# Side-chain substitutions in a minibinder against Cas2

The target is the CRISPR-associated endoribonuclease Cas2 from Eubacteriales.

Target sequence: MHVLVIYDVSDNKKRRRIFRILNGCGTRVQESAFECIISEARISALERKLSALIDRTDSVRFYRLPVNARMSVYGDTTNEVFSSSSYVVI

Starting binder sequence: MKKFKFSEKLQELLEDTLSKAKVSGDSITFEVEYGGKKEVYSMPKNLSPTKALIDIAIAMAEAAQ

Predicted structure:
């Protein structure tokens, strides 16, 4: 699953910690934005972990990108139905 | 390099979408296609290239919802 993670965190220590976490599972696409290609289980764990680090003035947004079904390059670009993300994949 | 990029396939899709966008006054309009449906979105012109691609990616995610 492709996920775009965008965060707005003003505290330098929290922001650096979020950066390290995301850098371990994704690629930086903007100063405070990462593309992560990870399983649904890892997305859920990541959401939980980052939510615990932020406060009411911060934000972390997860956008599921519909690239897997249409963009897949593993020899067939169609009908790889993924139970973990049913309608987004198709 | 210091330039930020999406994964290769996603980067191409986003750039292709941006290249087909049309200027309308102070806005750029573009189409997002998912599941055979096309939806039209707009964003301010004069965004940085990276911000423009991120806004397109967000529109794609919302269209697939």
């Amino acid at each position: 699953m492709h996920v775009l993670v965008i965060y707005d965190v003003s505290d330098n220590k929290k922001r650096r910690r979020i950066f390290r976490i995301l850098n371990g599972c994704g690629t930086r696409v903007q100063e405070s934005a990462f593309e992560c290609i990870i399983s649904e289980a890892r997305i859920s764990a990541l959401e939980r972990k980052l939510s615990a680090l932020i406060d009411r003035t911060d934000s972390v947004r997860f956008y599921r990108l519909p690239v897997n079904a249409r963009m897949s390059v593993y020899g067939d670009t169609t009908n790889e139905v993924f139970s973990s993300s049913s309608y987004v994949v198709i | 390099m210091k330039k930020f990029k999406f994964s290769e396939k996603l980067q191409e899709l986003l750039e292709d979408t941006l290249s087909k966008a049309k200027v309308s006054g102070d806005s750029i309009t573009f189409e997002v296609e998912y599941g055979g449906k096309k939806e039209v979105y707009s964003m301010p012109k004069n965004l940085s290239p990276t911000k423009a691609l991120i806004d397109i990616a967000i529109a794609m995610a919302e269209a697939a919802q």

All structures and effects described here are computed rather than measured, and real binding may differ.

## The rim around target Met71

The first mutant of the binder combines Thr17Ile, Glu33Lys, Tyr41Phe and Thr50Ser. Originally Thr50 rests on target Gln30, Glu33 grazes target Arg70, and the other two have no steady partner. Predicted binding is improved, and this mutant becomes the parent for further substitutions. The binder shifts, with Ile17 brushing target Val73 and Lys33 target Met71. Ser50 lets go of Gln30, but binder Ile54 gains target Leu4 and Val29, a hydrophobic fit that may explain the improvement.

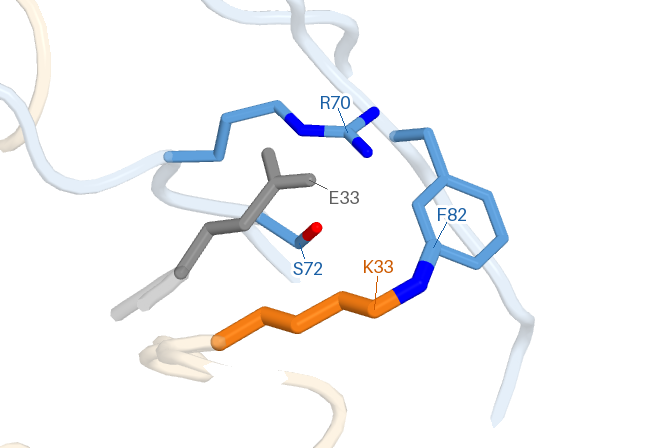
Glu33Lys with target Arg70, Ser72 and Phe82; in close-ups the old side chain is gray, the new one orange and the target's residues blue. These views use one predicted model apiece and draw its polar contacts as dashes; the text counts only contacts that most of the models share.

Leu13Gln and Thr29Leu replace residues that make no lasting contact with the target. The mutant is predicted to bind more tightly and is kept as the parent. The pose moves again, and Gln13 lightly meets target Val67, Asn68 and Met71, while Leu29 remains unengaged. An amide may suit this partly polar rim.

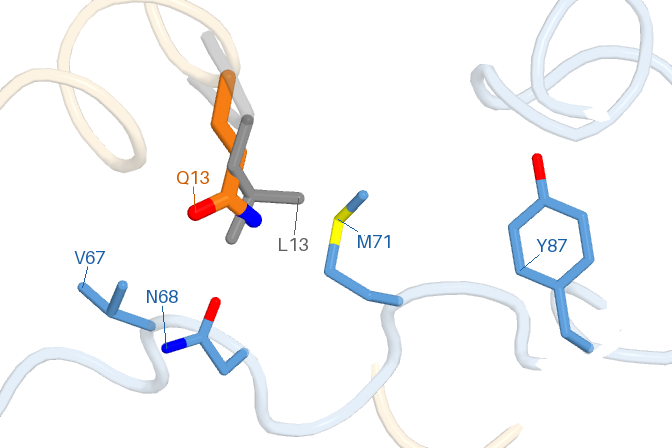
Leu13Gln with target Val67, Asn68, Met71 and Tyr87.

Lys3Phe and Glu31Val exchange charged residues, neither in steady contact, for hydrophobic ones. Predicted binding is sharply reduced, and the parent stays. The mutant cannot be placed reliably on the target, which the parent's contacts do not explain.

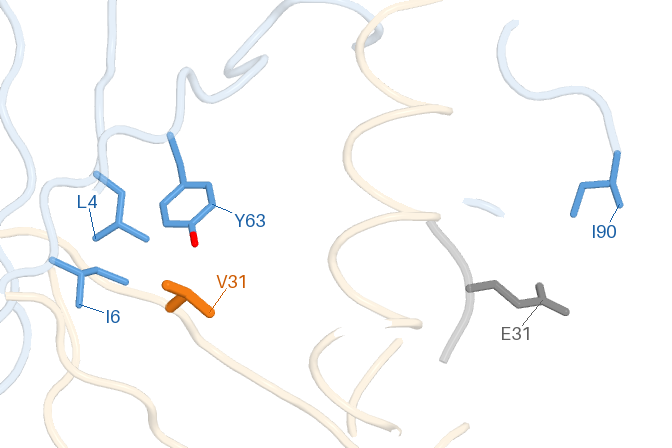
Glu31Val with target Leu4, Ile6, Tyr63 and Ile90.

Lys5Leu, Glu31Ser and Lys38Arg follow. Of the old residues, only Lys5 reaches the target, skimming Thr27 to Val29. This mutant is predicted to bind more weakly and is set aside. In a shifted pose, Arg38 hydrogen-bonds to target Thr77, Ser31 grazes target Gly75, and binder Ser7 and Leu10 gain contacts. However, binder Phe4 leaves target Arg28, Val29 and Gln30, a loss that probably outweighs these gains.

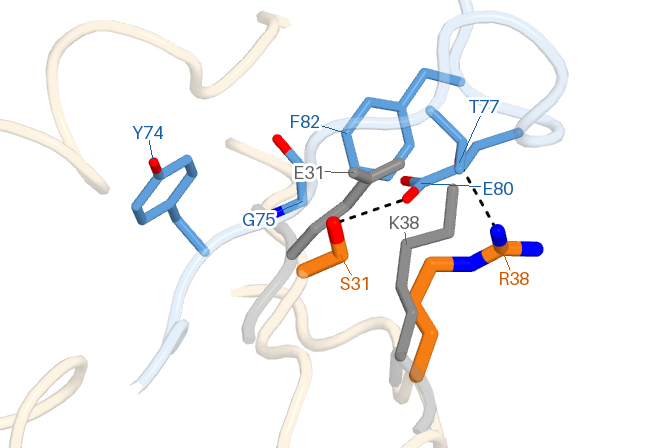
Lys38Arg and Glu31Ser with target Tyr74, Gly75, Thr77, Glu80 and Phe82.

## The binder's N-terminal loop and helices

Lys9Tyr, Ser48Leu and Ala61Leu alter residues lying, respectively, against target Val67 and Asn68, at the edge of target Gln30, and against target Tyr63. Predicted binding is greatly reduced, with no dependable placement, so the mutant is dropped. Leucine may be too large where alanine already meets the tyrosine, although any of the three could be responsible.

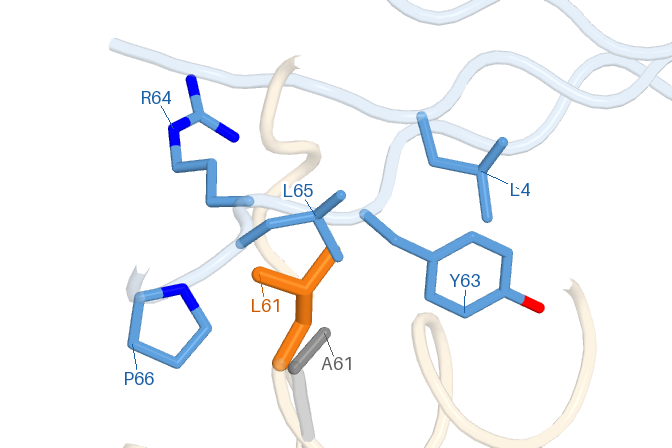
Ala61Leu with target Leu4, Tyr63, Leu65 and Pro66.

The next mutant carries Ser7Ala, Gln13Arg and Met60Ser. Ser7 hydrogen-bonds to target Glu35 through both side chain and backbone, Gln13 skirts the target's Val67 loop, and Met60 covers target Pro66. It is predicted to bind far more weakly and is discarded. Its position is uncertain, but losing both a bonding hydroxyl and a hydrophobic cover is plausibly costly.

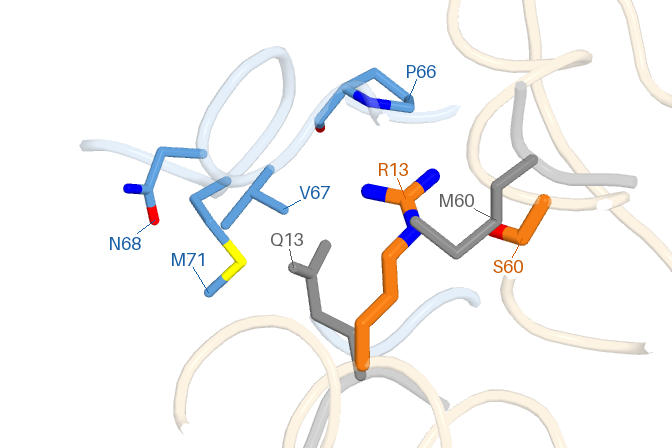
Gln13Arg and Met60Ser with target Pro66, Val67, Asn68 and Met71.

Phe4Gln, Ser7Thr, Gly35Gln and Ala57Phe come together. Phe4 lies along target Arg28 to Gln30, Ser7 bonds to target Glu35, Ala57 just reaches target Leu4 and Leu65, and Gly35 has no partner. Predicted binding is much reduced, and the parent stands. No trustworthy complex emerges; perhaps the loop misses its aromatic ring, or phenylalanine crowds position 57.

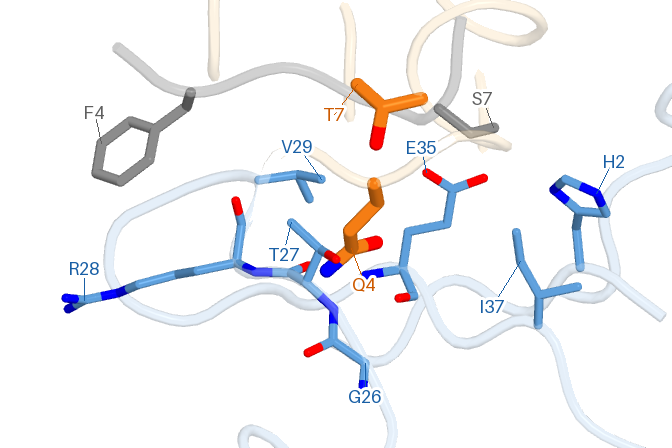
Ser7Thr and Phe4Gln with target His2, Arg28, Val29 and Glu35.

Lys9His, Asp16Met, Gly36Phe and Lys51Tyr involve two contacting residues: Lys9 leans on target Val67 and Asn68, and Lys51 brushes target Gln30. The mutant is predicted to bind much more weakly and is not kept. Its placement is unresolved. Replacing a loop glycine could strain the binder, and rings may fit poorly where flexible lysines lay.

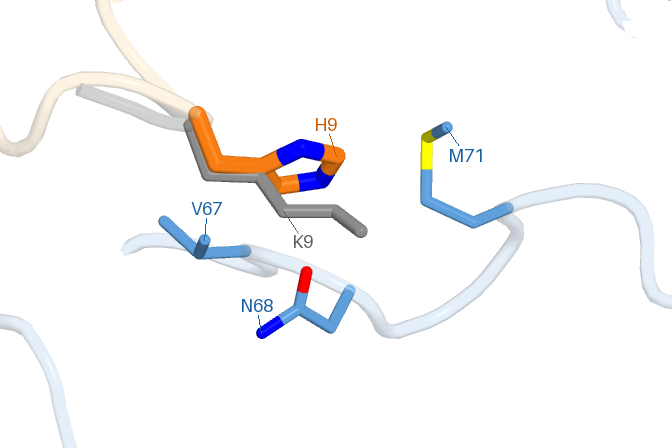
Lys9His with target Val67, Asn68 and Met71.

Lys2Arg, Phe6Met, Asp16Asn and Ile58Val are chemically milder. Phe6 sits on target Val29 and Glu35, and Ile58 on target Ile6 and Tyr63, while the others are free. Predicted binding is steeply reduced, leaving the parent in place. The binder finds no convincing position, possibly because two hydrophobic contacts are trimmed at once.

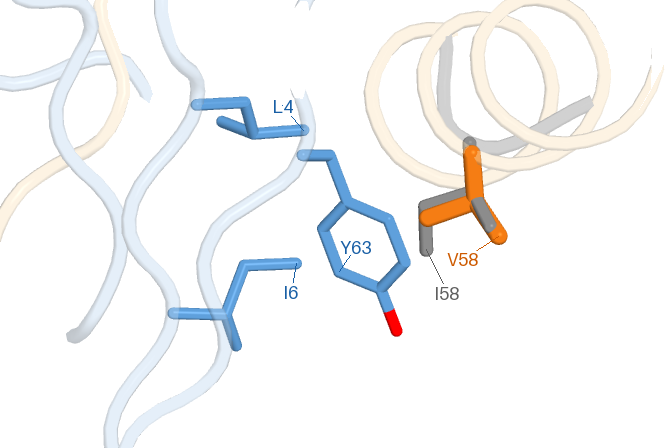
Ile58Val with target Leu4, Ile6 and Tyr63.

## The second helix against the target's sheet

Lys3Phe returns with Asp16Glu, Lys33Glu and Ile54Val. Only Ile54 has steady partners, target Leu4, Val29 and Gln30. Predicted binding is improved, and the mutant becomes the parent. The binder resettles, with Val54 retaining only Gln30, Glu16 grazing target Met71, and Phe3 and Glu33 unengaged. These contacts do not account for the gain, but Phe3 is evidently tolerated, which casts suspicion on Glu31Val in their earlier pairing.

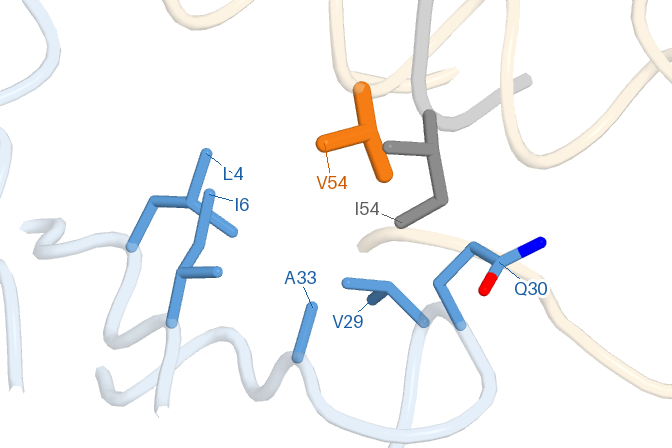
Ile54Val with target Leu4, Ile6, Val29, Gln30 and Ala33.

Met60Phe and Glu62Tyr put rings in place of the methionine on target Pro66 and an uninvolved glutamate. This mutant is predicted to bind more weakly, so the parent is retained. Phe60 still covers Pro66, and Tyr62 only brushes target Tyr63. Meanwhile binder Lys2 comes near target Arg28, where repulsion between positive charges may contribute.

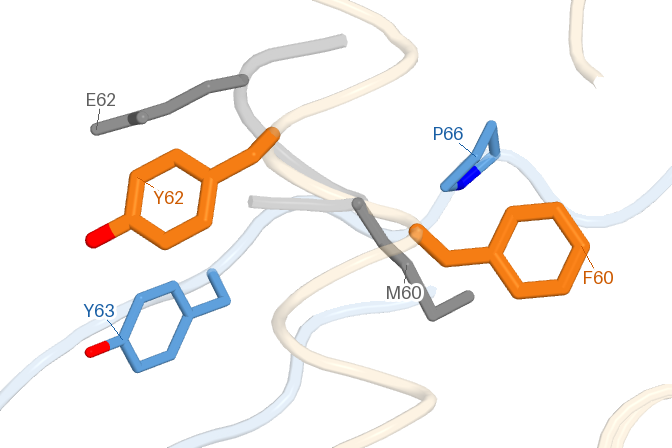
Met60Phe and Glu62Tyr with target Tyr63 and Pro66.

## The loop beside target Arg28 and Val29

Phe6Trp, Glu16Lys, Lys20Arg and Ile58Val revisit the contacts of Phe6 with target Val29 and Glu35 and of Ile58 with target Ile6 and Tyr63. Glu16 skims target Met71, and Lys20 is free. Predicted binding is heavily reduced, and the mutant, which docks unreliably, is abandoned. Either site may need a close fit, but because substitutions at 6 and 58 again coincide, their effects cannot be separated.

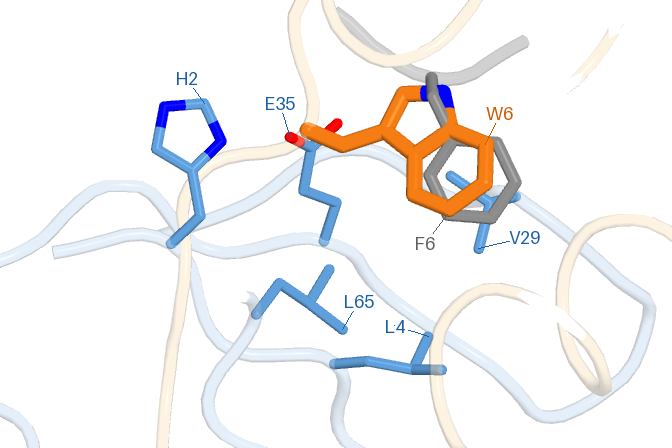
Phe6Trp with target His2, Leu4, Val29, Glu35 and Leu65.

In the mutant with Phe4Tyr, Leu10Met, Lys20Asn and Lys51Phe, Phe4 previously lines target Arg28 to Gln30, Leu10 meets target Val67, Lys51 meets target Gln30, and Lys20 has no partner. It is predicted to bind far more weakly and goes no further. With the pose undetermined, the cause is unclear, though three existing contacts are disturbed together.

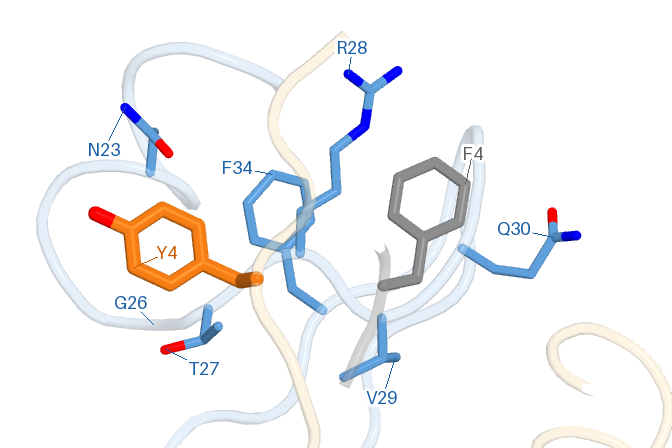
Phe4Tyr with target Thr27, Arg28, Val29, Gln30 and Phe34.

Phe4Leu, Phe6Leu, Glu12Arg and Ala57Leu replace both rings flanking target Val29, a free glutamate, and the alanine near target Leu4 and Leu65. Predicted binding is severely reduced, and the parent remains. No credible arrangement is found. Leucines may cover the target's strand less fully than rings, while overfilling position 57.

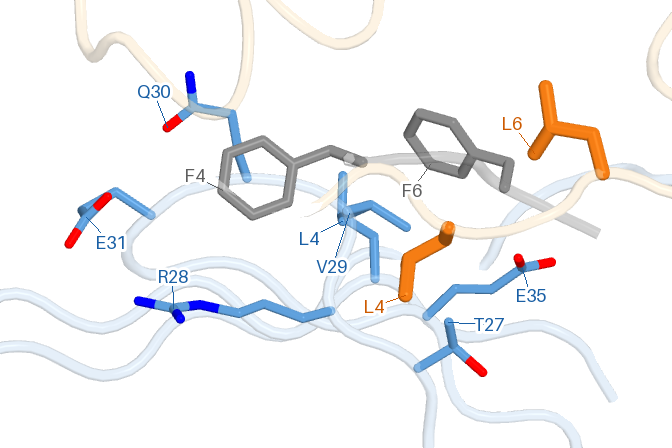
Phe4Leu and Phe6Leu with target Leu4, Arg28, Val29, Gln30 and Glu35.

Phe4Gly, Ser42Ala and Asp55Lys remove the ring lying on target Arg28 to Gln30 and alter two residues without steady partners. The mutant is predicted to bind more tightly and takes over as the parent. In the new pose, Gly4 forms a backbone hydrogen bond with Arg28, and binder Phe3 occupies the vacated surface. Ala42 nestles against target Tyr87 and Val89 and pairs its backbone with target Val88 and Ile90. Lys55 lies on Ile90 and hydrogen-bonds to its backbone. The gain likely reflects this engagement of the target's tail, with a neighboring ring making Phe4 dispensable.

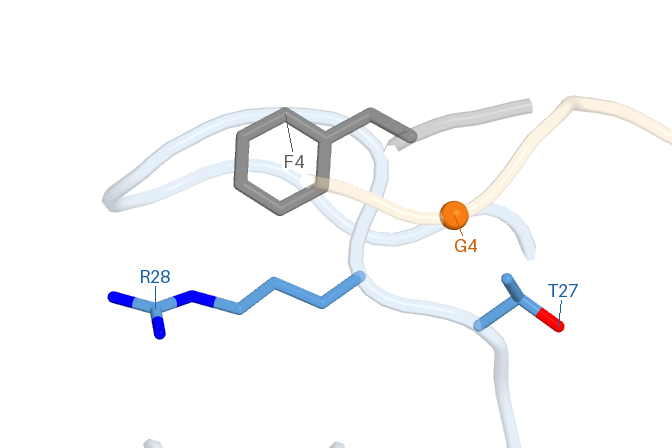
Phe4Gly with target Thr27 and Arg28.

## The target's C-terminal tail and Pro66

Leu29Val, Glu31Val, Lys55Tyr and Ala61Ser all affect contacts. Leu29 now meets target Phe82 and Tyr87, Glu31 target Tyr74, Lys55 target Ile90, and Ala61 target Tyr63. Predicted binding is greatly reduced, so the parent is kept. The mutant has no well-defined position; shortening Leu29 and removing the lysine's amine may loosen the tail, and Glu31Val is again suspect.

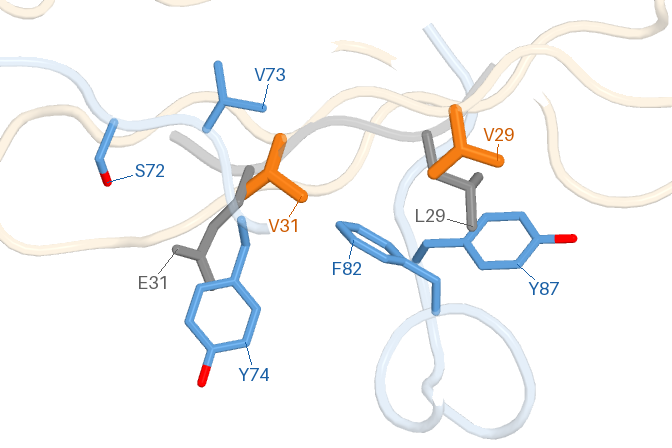
Glu31Val and Leu29Val with target Val73, Tyr74, Phe82 and Tyr87.

Ser24Ala and Ala64Met change a serine grazing target Phe82 and an alanine resting on target Pro66. The mutant is predicted to bind much more weakly and is passed over. Ala24 has no steady contact, whereas Met64 reaches target Arg64 as well as Pro66, and binder Glu31 gains Phe82. Yet binder Lys20, Val32 and Tyr34 lose target Val73, Met71 and Ala69, respectively. The longer side chain may pry this rim away.

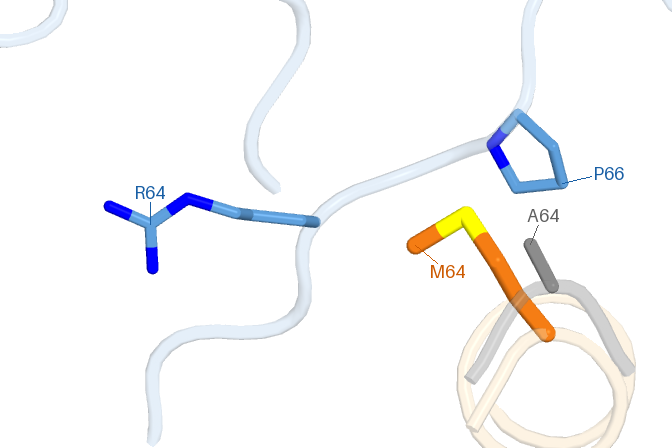
Ala64Met with target Arg64 and Pro66.

Leu10Asn, Phe30Tyr, Phe41His and Ala59Leu alter hydrophobic contacts. Leu10 lies on target Leu65 and Val67, Phe30 on target Ile90, and Phe41 on target Val88 and Ile90, while Ala59 just reaches Ile90. Predicted binding is drastically reduced, and the parent stands. The mutant cannot be located with confidence, plausibly because polar groups now face nonpolar partners.

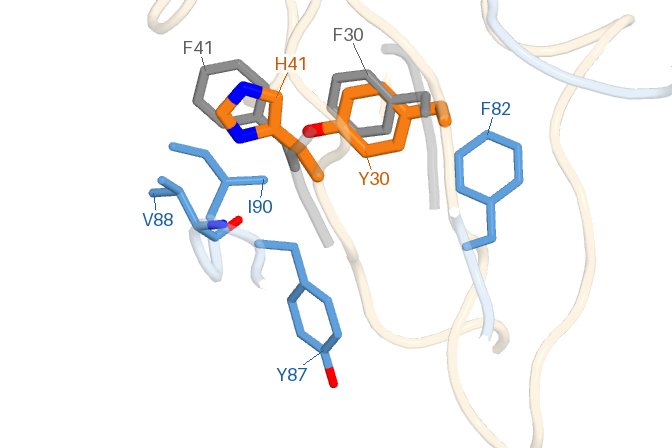
Phe41His and Phe30Tyr with target Phe82, Tyr87, Val88 and Ile90.

## The resulting interface

The best design is the mutant that introduced Phe4Gly, Ser42Ala and Asp55Lys. It is predicted to bind far more tightly than the starting binder, with a confidently modelled interface.

Final binder sequence: MKFGKFSEKLQEQLEEILSKAKVSGDSILFEVEYGGKKEVFAMPKNLSPSKALVKIAIAMAEAAQ

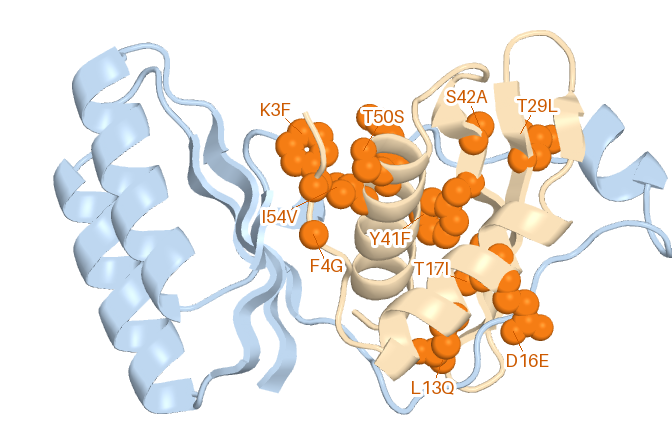
The final complex, with the target pale blue, the binder pale orange and side chains that differ from the start as orange spheres.

Since every mutant carries several substitutions, individual preferences remain inferences. The predictions favor an aromatic ring over target Arg28 to Gln30, supplied by binder Phe3 beside Gly4, with Phe6 on target Val29 and the Ser7 hydroxyl bonding to target His2 and Glu35. They favor hydrophobic side chains at binder positions 10, 58 and 60, facing target Leu65 and Val67, Ile6 and Tyr63, and Pro66, respectively. Along the rim, binder Gln13 bonds to the backbone of target Ala69, while Ile17 and Val32 meet target Met71. The target's tail is held by backbone pairing with binder Val40 and Ala42, supported by nonpolar Leu29, Phe30 and Phe41 and the amine of Lys55.

The predictions argue against enlarging binder Ala57, Ala61 or Ala64, placing valine at 31 or 58, introducing polar groups at the hydrophobic contacts, bringing positive charge near target Arg28, or leaving the target's Arg28 to Gln30 stretch without an aromatic cover.